# Minibinder mutations against a Treponema CheW-like domain-containing protein

The target is a CheW-like domain-containing protein from Treponema.

Target sequence: MPQPDRFISIAYQQIDFLIPNDCVASSVGVKDLDMKQIQGKESGIYDFDEVASVFMQSPHESEIKTMIVLKSEDTENPLNHISIITTQECKVCTIPLSELSLFSDFYAEQFKKFGVLACGFKDEKLRILLDVYKTIHYMTDNELEEL

Starting binder: MSPTLRFLIKKLEALFAEFRRVFRRLKRAKDGEDAEELRKELKKLAEQIIDAFRKIIEEYEKEEKR

Every structure and effect here comes from computer prediction, with nothing measured in a lab.

## Around target Val54 and Phe111

Q: What does Leu42Ile do in the binder's helix 2?

A: Predicted binding is much weaker. Leu42 rests against target Val54, but the mutant has no reliable placement. Isoleucine is equally hydrophobic, so its branching near the backbone may be what fits poorly.

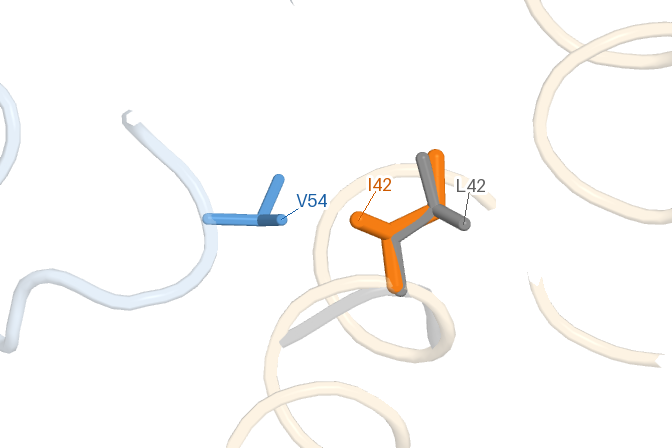
Leu42Ile beside target Val54, overlaid on the earlier pose, with the old side chain gray, the new orange and target residues blue. Only one of the repeated predictions is pictured each time, with dashes for its possible hydrogen bonds; some don't hold up in repeat predictions, and the text doesn't count them.

Q: How does Leu12Glu fare in helix 1?

A: It is expected to hurt. Leu12 lies against target Phe111, and with glutamate the binding arrangement becomes uncertain. A negative charge probably suits that nonpolar ring poorly.

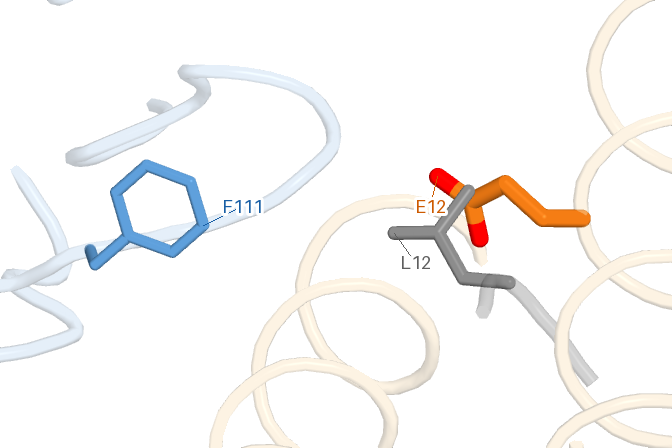
Leu12Glu beside target Phe111.

Q: What about Ala46Ile + Ile50Gln in helix 2?

A: The pair comes out far behind in the prediction. Ala46 touches target Val54 and Phe55, while Ile50 meets Gln14, Phe55 and Leu126. The mutant finds no convincing position; crowding at 46 or polarity at 50 could be responsible.

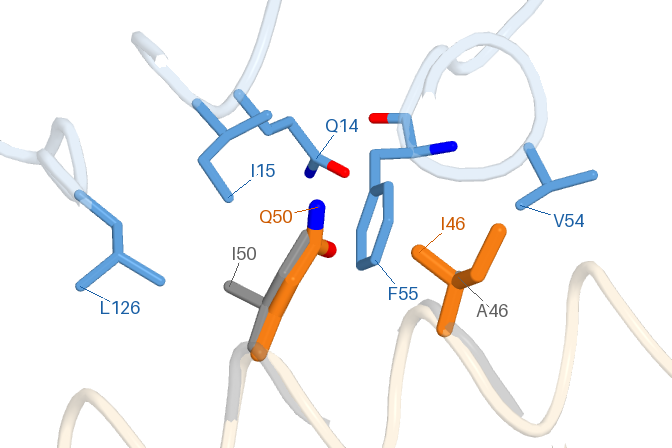
Ala46Ile + Ile50Gln overlaid on the earlier pose, with target Gln14, Ile15, Val54, Phe55 and Leu126.

Q: What follows from Leu12Ala?

A: This mutant is predicted to bind much worse, and the model cannot place it confidently. Alanine offers target Phe111 less surface than leucine, which may matter in this sequence.

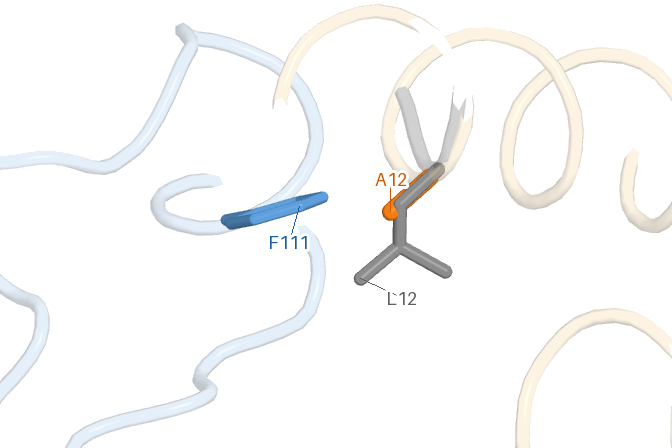
Leu12Ala overlaid on the earlier pose, beside target Phe111.

Q: How does Glu13Asp + Phe53Leu compare, with a mutation in each helix?

A: It is predicted to be very harmful, leaving the complex ill defined. Glu13 only grazes target Gln110, whereas Phe53 nestles among Val116, Cys119, Leu126 and Ile128. Underfilling that hydrophobic patch is the likelier cause, though the mutations are not separated.

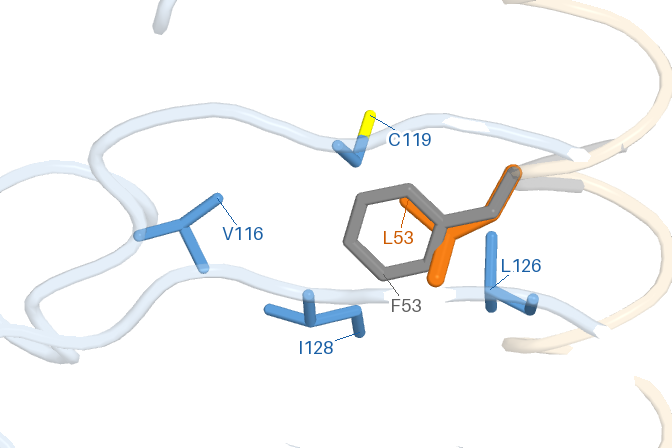
Phe53Leu overlaid on the earlier pose, with target Val116, Cys119, Leu126 and Ile128.

Q: And Ile9Lys + Ala46Ile?

A: Predicted binding falls sharply, with no dependable docking. Lysine brings charge where Ile9 meets target Phe106 and Phe111, and isoleucine adds bulk beside Val54 and Phe55. Either could be at fault.

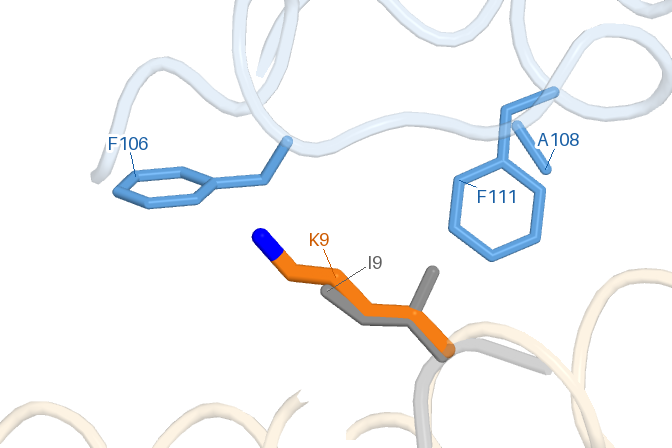
Ile9Lys overlaid on the earlier pose, with target Phe106, Ala108 and Phe111.

## The N-terminus and the middle of the helices

Q: What does Met1Pro + Leu12Ala do?

A: Predicted binding is stronger, and this becomes the working design. Pro1, in the N-terminal loop, keeps the contact with target Phe106, and Ala12 still touches Phe111. New hydrogen bonds run from binder Glu13 to the backbone of target Glu109 and Gln110, and from binder Arg24 to that of Thr140.

Since Leu12Ala alone comes out far behind, proline makes the difference here, and a long side chain at 12 is not always needed. Proline's rigidity may steady the start of helix 1.

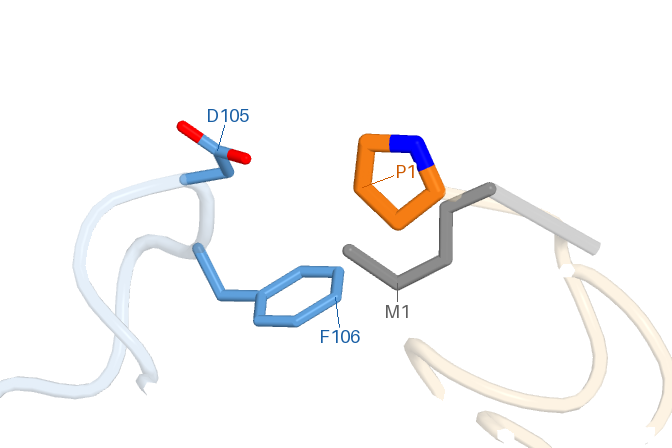
Met1Pro with target Asp105 and Phe106.

Q: With those carried forward, how does Ala17Val + Ala46His fare?

A: It is predicted to bind far worse. Ala17 brushes target Gln110 and Tyr138, but Val17 makes no lasting contact. His46 hydrogen-bonds to target Gln14 and the Phe55 backbone and touches Phe55 and Met56, giving up Val54. Binder Ile50 trades Phe55 for Ile15, Pro1 loses Phe106, and Arg20 loses Met139. Added bulk may displace the helices despite the new hydrogen bonds, though neither mutation is tested alone.

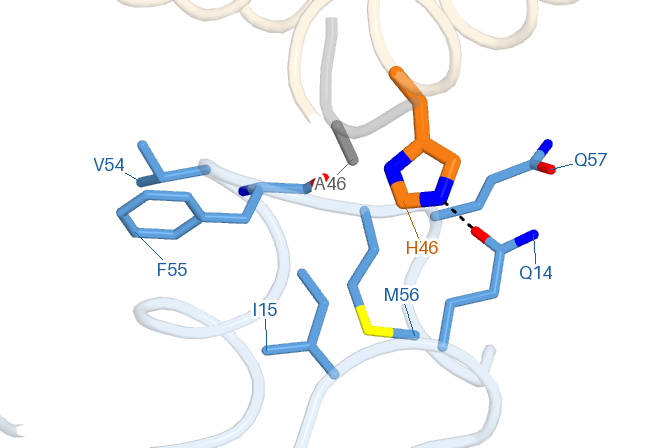
Ala46His with target Gln14, Ile15, Val54, Phe55, Met56 and Gln57.

Q: What is the effect of Phe19Leu in helix 1?

A: It is expected to hurt badly. Phe19 spans target Val54 and Met139, while the leucine mutant lacks a trustworthy fit. This surface seems to need the broad ring, beyond hydrophobicity alone.

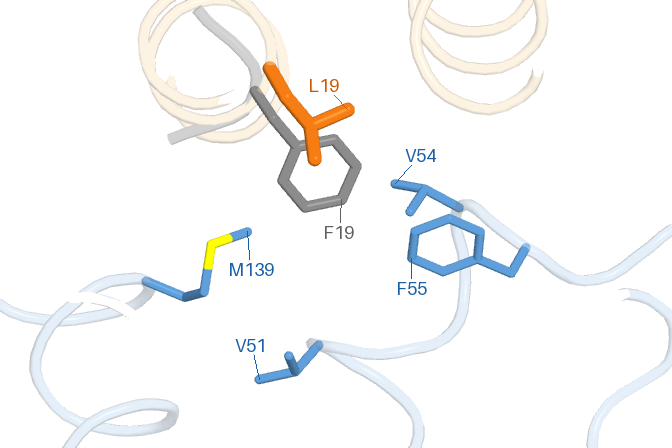
Phe19Leu with target Val51, Val54, Phe55 and Met139.

Q: What about Leu5Asn + Lys43Gln, one in each helix?

A: The pair is predicted to be harmless, with no clear gain, and is not kept. Asn5 drops leucine's contact with target Phe106. Gln43 still touches Val54 but lacks lysine's hydrogen bond to the Met56 backbone, and binder Arg24 loses its bond to Thr140. These interactions appear dispensable.

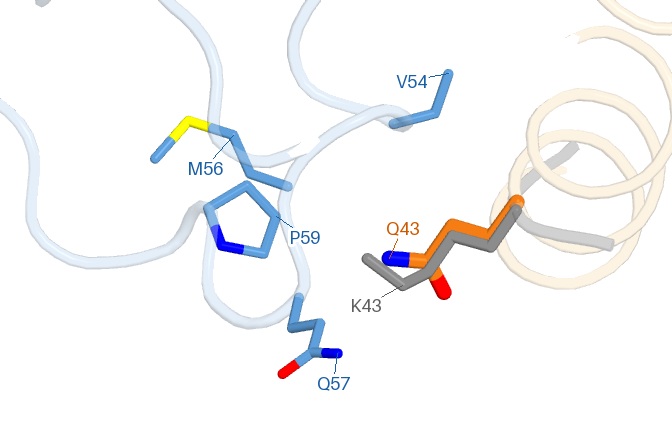
Lys43Gln with target Val54, Met56, Gln57 and Pro59.

## The target's aromatic helices and neighboring strands

Q: How does Ala12Val + Arg54Ile compare?

A: It comes out ahead in the prediction, and both mutations join the working design. Val12 keeps target Phe111, and Ile54 in helix 2 keeps Phe121. Binder Leu5 gains target Tyr107, Ile9 gains Gln110, and Glu13 moves onto Phe114, losing Ala108 and its bonds to Glu109 and Gln110. Both new side chains plausibly suit aromatic neighbors, but the credit cannot be divided.

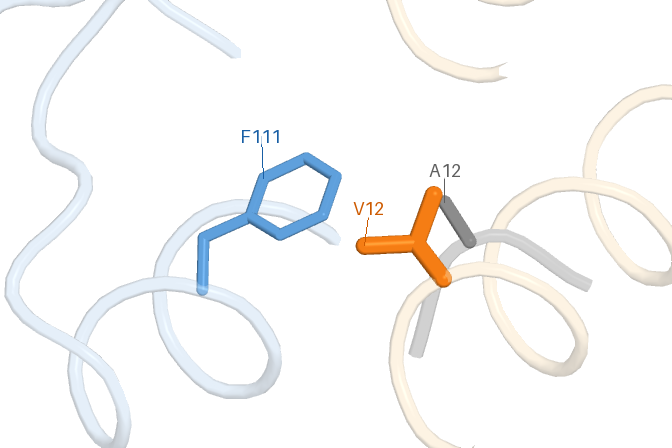
Ala12Val beside target Phe111.

Q: What does Glu13Leu do in helix 1?

A: Predicted binding is far weaker, and the binder's position becomes doubtful. Glu13 leans on target Phe114, which might seem to suit leucine, so the contacts do not explain this result.

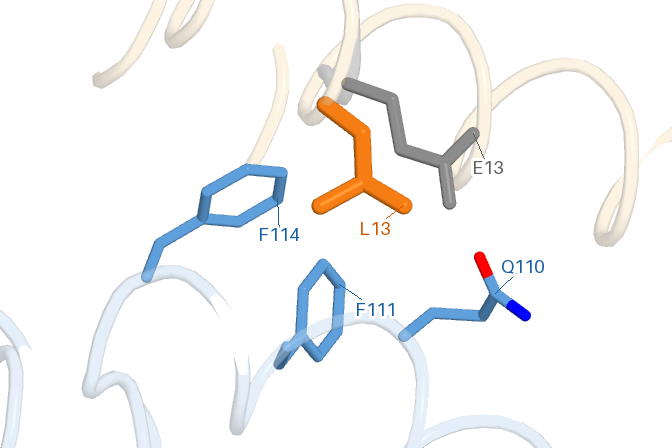
Glu13Leu overlaid on the earlier pose, with target Gln110, Phe111 and Phe114.

Q: How does Tyr60Phe + Glu63Lys fare, late in helix 2?

A: It is predicted to be very harmful, with no clear binding mode. Tyr60 contacts target Ser101, Phe103 and Tyr107, while Glu63 only skims Tyr107. Removing the hydroxyl, reversing the charge, or both could matter.

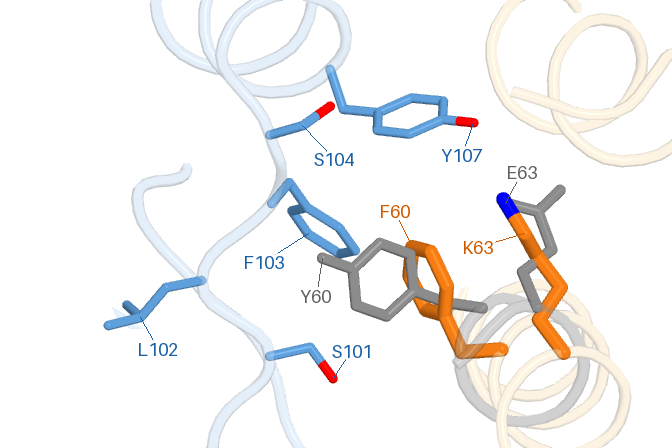
Tyr60Phe + Glu63Lys overlaid on the earlier pose, with target Ser101, Leu102, Phe103, Ser104 and Tyr107.

Q: What happens with Pro1Asn?

A: The mutant is predicted to bind much worse. Pro1 sits against target Phe106 and Tyr107, whereas Asn1 holds no steady contact. Along helix 1, Glu13 loses target Phe114, and Phe16 and Ala17 lose Tyr138. A rigid, nonpolar first residue may help seat the whole helix.

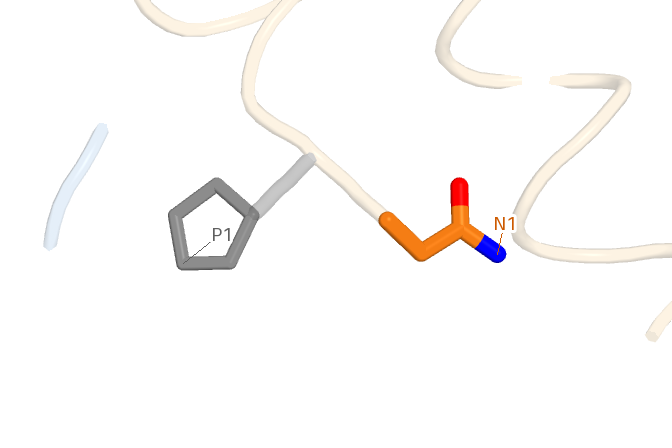
Pro1Asn, with the old binder overlaid on the new pose and no target residue near enough to draw.

Q: And Ala46Glu + Ile57Trp in helix 2?

A: The pair falls far behind in the prediction and cannot be docked convincingly. Glutamate puts charge beside target Val54 and Phe55. Tryptophan may be too large where Ile57 lies on the strand residues Cys119, Gly120 and Phe121. Either could account for it.

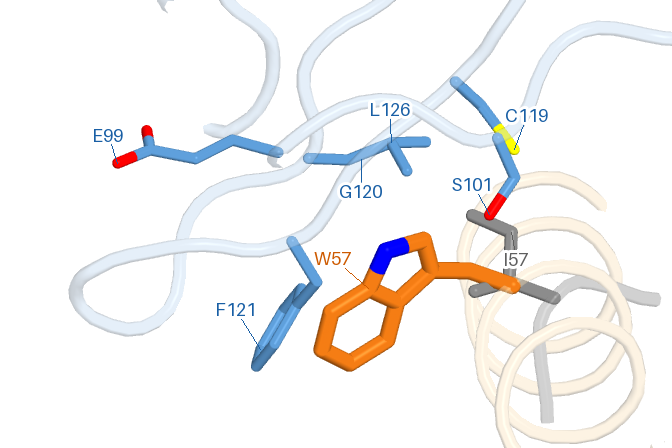
Ile57Trp with target Glu99, Ser101, Cys119, Gly120, Phe121 and Leu126.

Q: What does Phe16Val + Ile57Gln do?

A: It is expected to hurt greatly, and no reliable complex emerges. Valine shrinks the helix 1 side chain that meets target Phe114, Val116 and Tyr138, while glutamine brings polarity to Cys119, Gly120 and Phe121. Both may erode hydrophobic packing, in unknown shares.

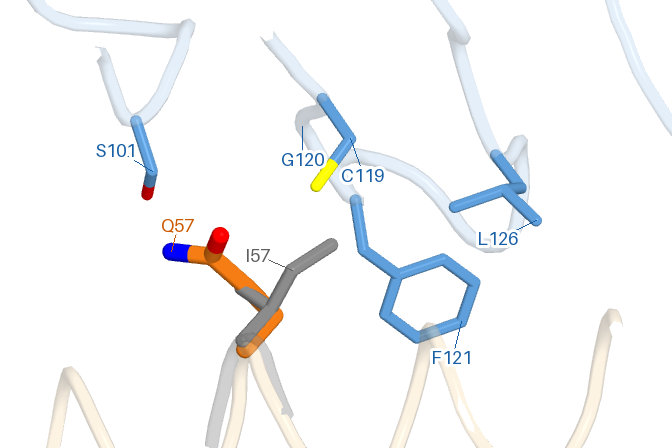
Ile57Gln overlaid on the earlier pose, with target Ser101, Cys119, Gly120, Phe121 and Leu126.

## The edges of the interface

Q: What is the effect of Leu26Tyr, late in helix 1?

A: It is predicted to be helpful and enters the working design. Neither side chain touches the target consistently, but binder Arg39 gains contact with target Val54. The effect is presumably indirect, perhaps through how the binder's helices fit together.

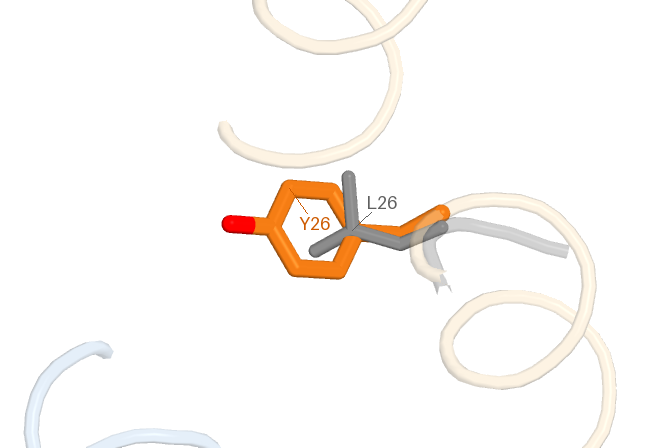
Leu26Tyr, with no target residue near enough to draw.

Q: How does Ile9Val + Tyr60Gln compare?

A: Predicted binding is about the same, so the working design stands. Val9 retains target Tyr107 and Phe111 but loses Gln110. Gln60 replaces tyrosine's packing on Ser101 and Tyr107 with a hydrogen bond to Tyr107. A ring at 60 therefore seems optional in this combination.

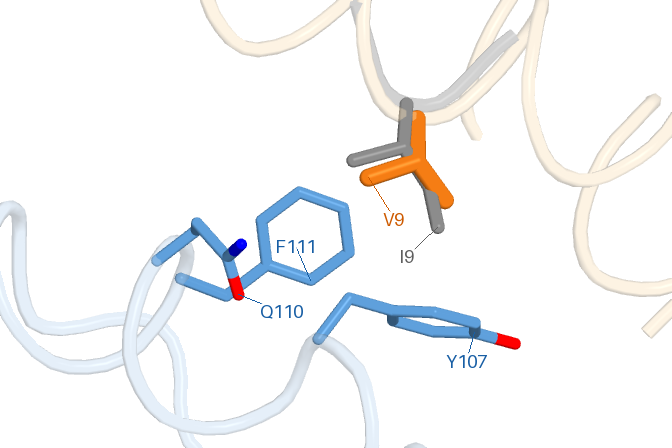
Ile9Val with target Tyr107, Gln110 and Phe111.

## What the target wants from a binder

The best design carries Met1Pro + Leu12Val + Leu26Tyr + Arg54Ile. It has a confidently modelled interface and is predicted to bind far better than the start.

Final binder: PSPTLRFLIKKVEALFAEFRRVFRRYKRAKDGEDAEELRKELKKLAEQIIDAFIKIIEEYEKEEKR

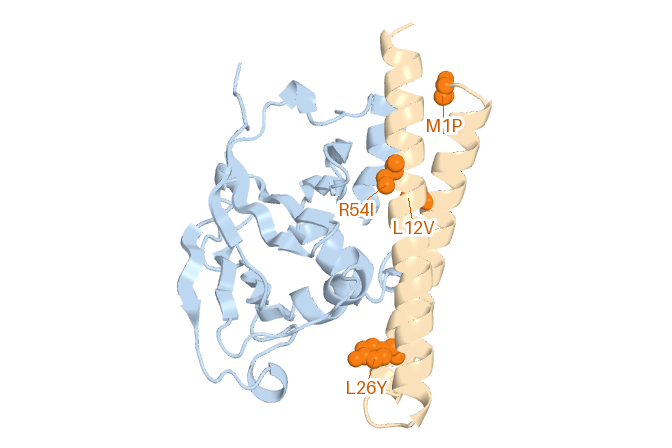
The final complex, with the target pale blue, the binder pale orange and side chains differing from the start as orange spheres.

The predictions favor a largely hydrophobic face across both helices. The clearest evidence, from single mutations, supports Phe19 against target Val54 and Met139, Leu42 against Val54, and Pro1 by Phe106. It also supports Glu13 over leucine, and Tyr26 away from direct contact.

Paired mutations suggest, less firmly, keeping binder Phe16 against target Phe114 and Tyr138, and Phe53 in the patch around Val116, Leu126 and Ile128. They also favor a small Ala46 beside target Val54 and Phe55, isoleucines at 50, 54 and 57 toward Leu126 and Phe121, and aliphatic side chains at 9 and 12 beside Phe111. Binder positions 5, 43 and 60 can accept polar amides in the combinations tried.

The predictions discourage charge against target Phe111, bulk at binder position 46, and shrinking the central phenylalanines. They also give little reason to trade well-fitted packing for extra hydrogen bonds.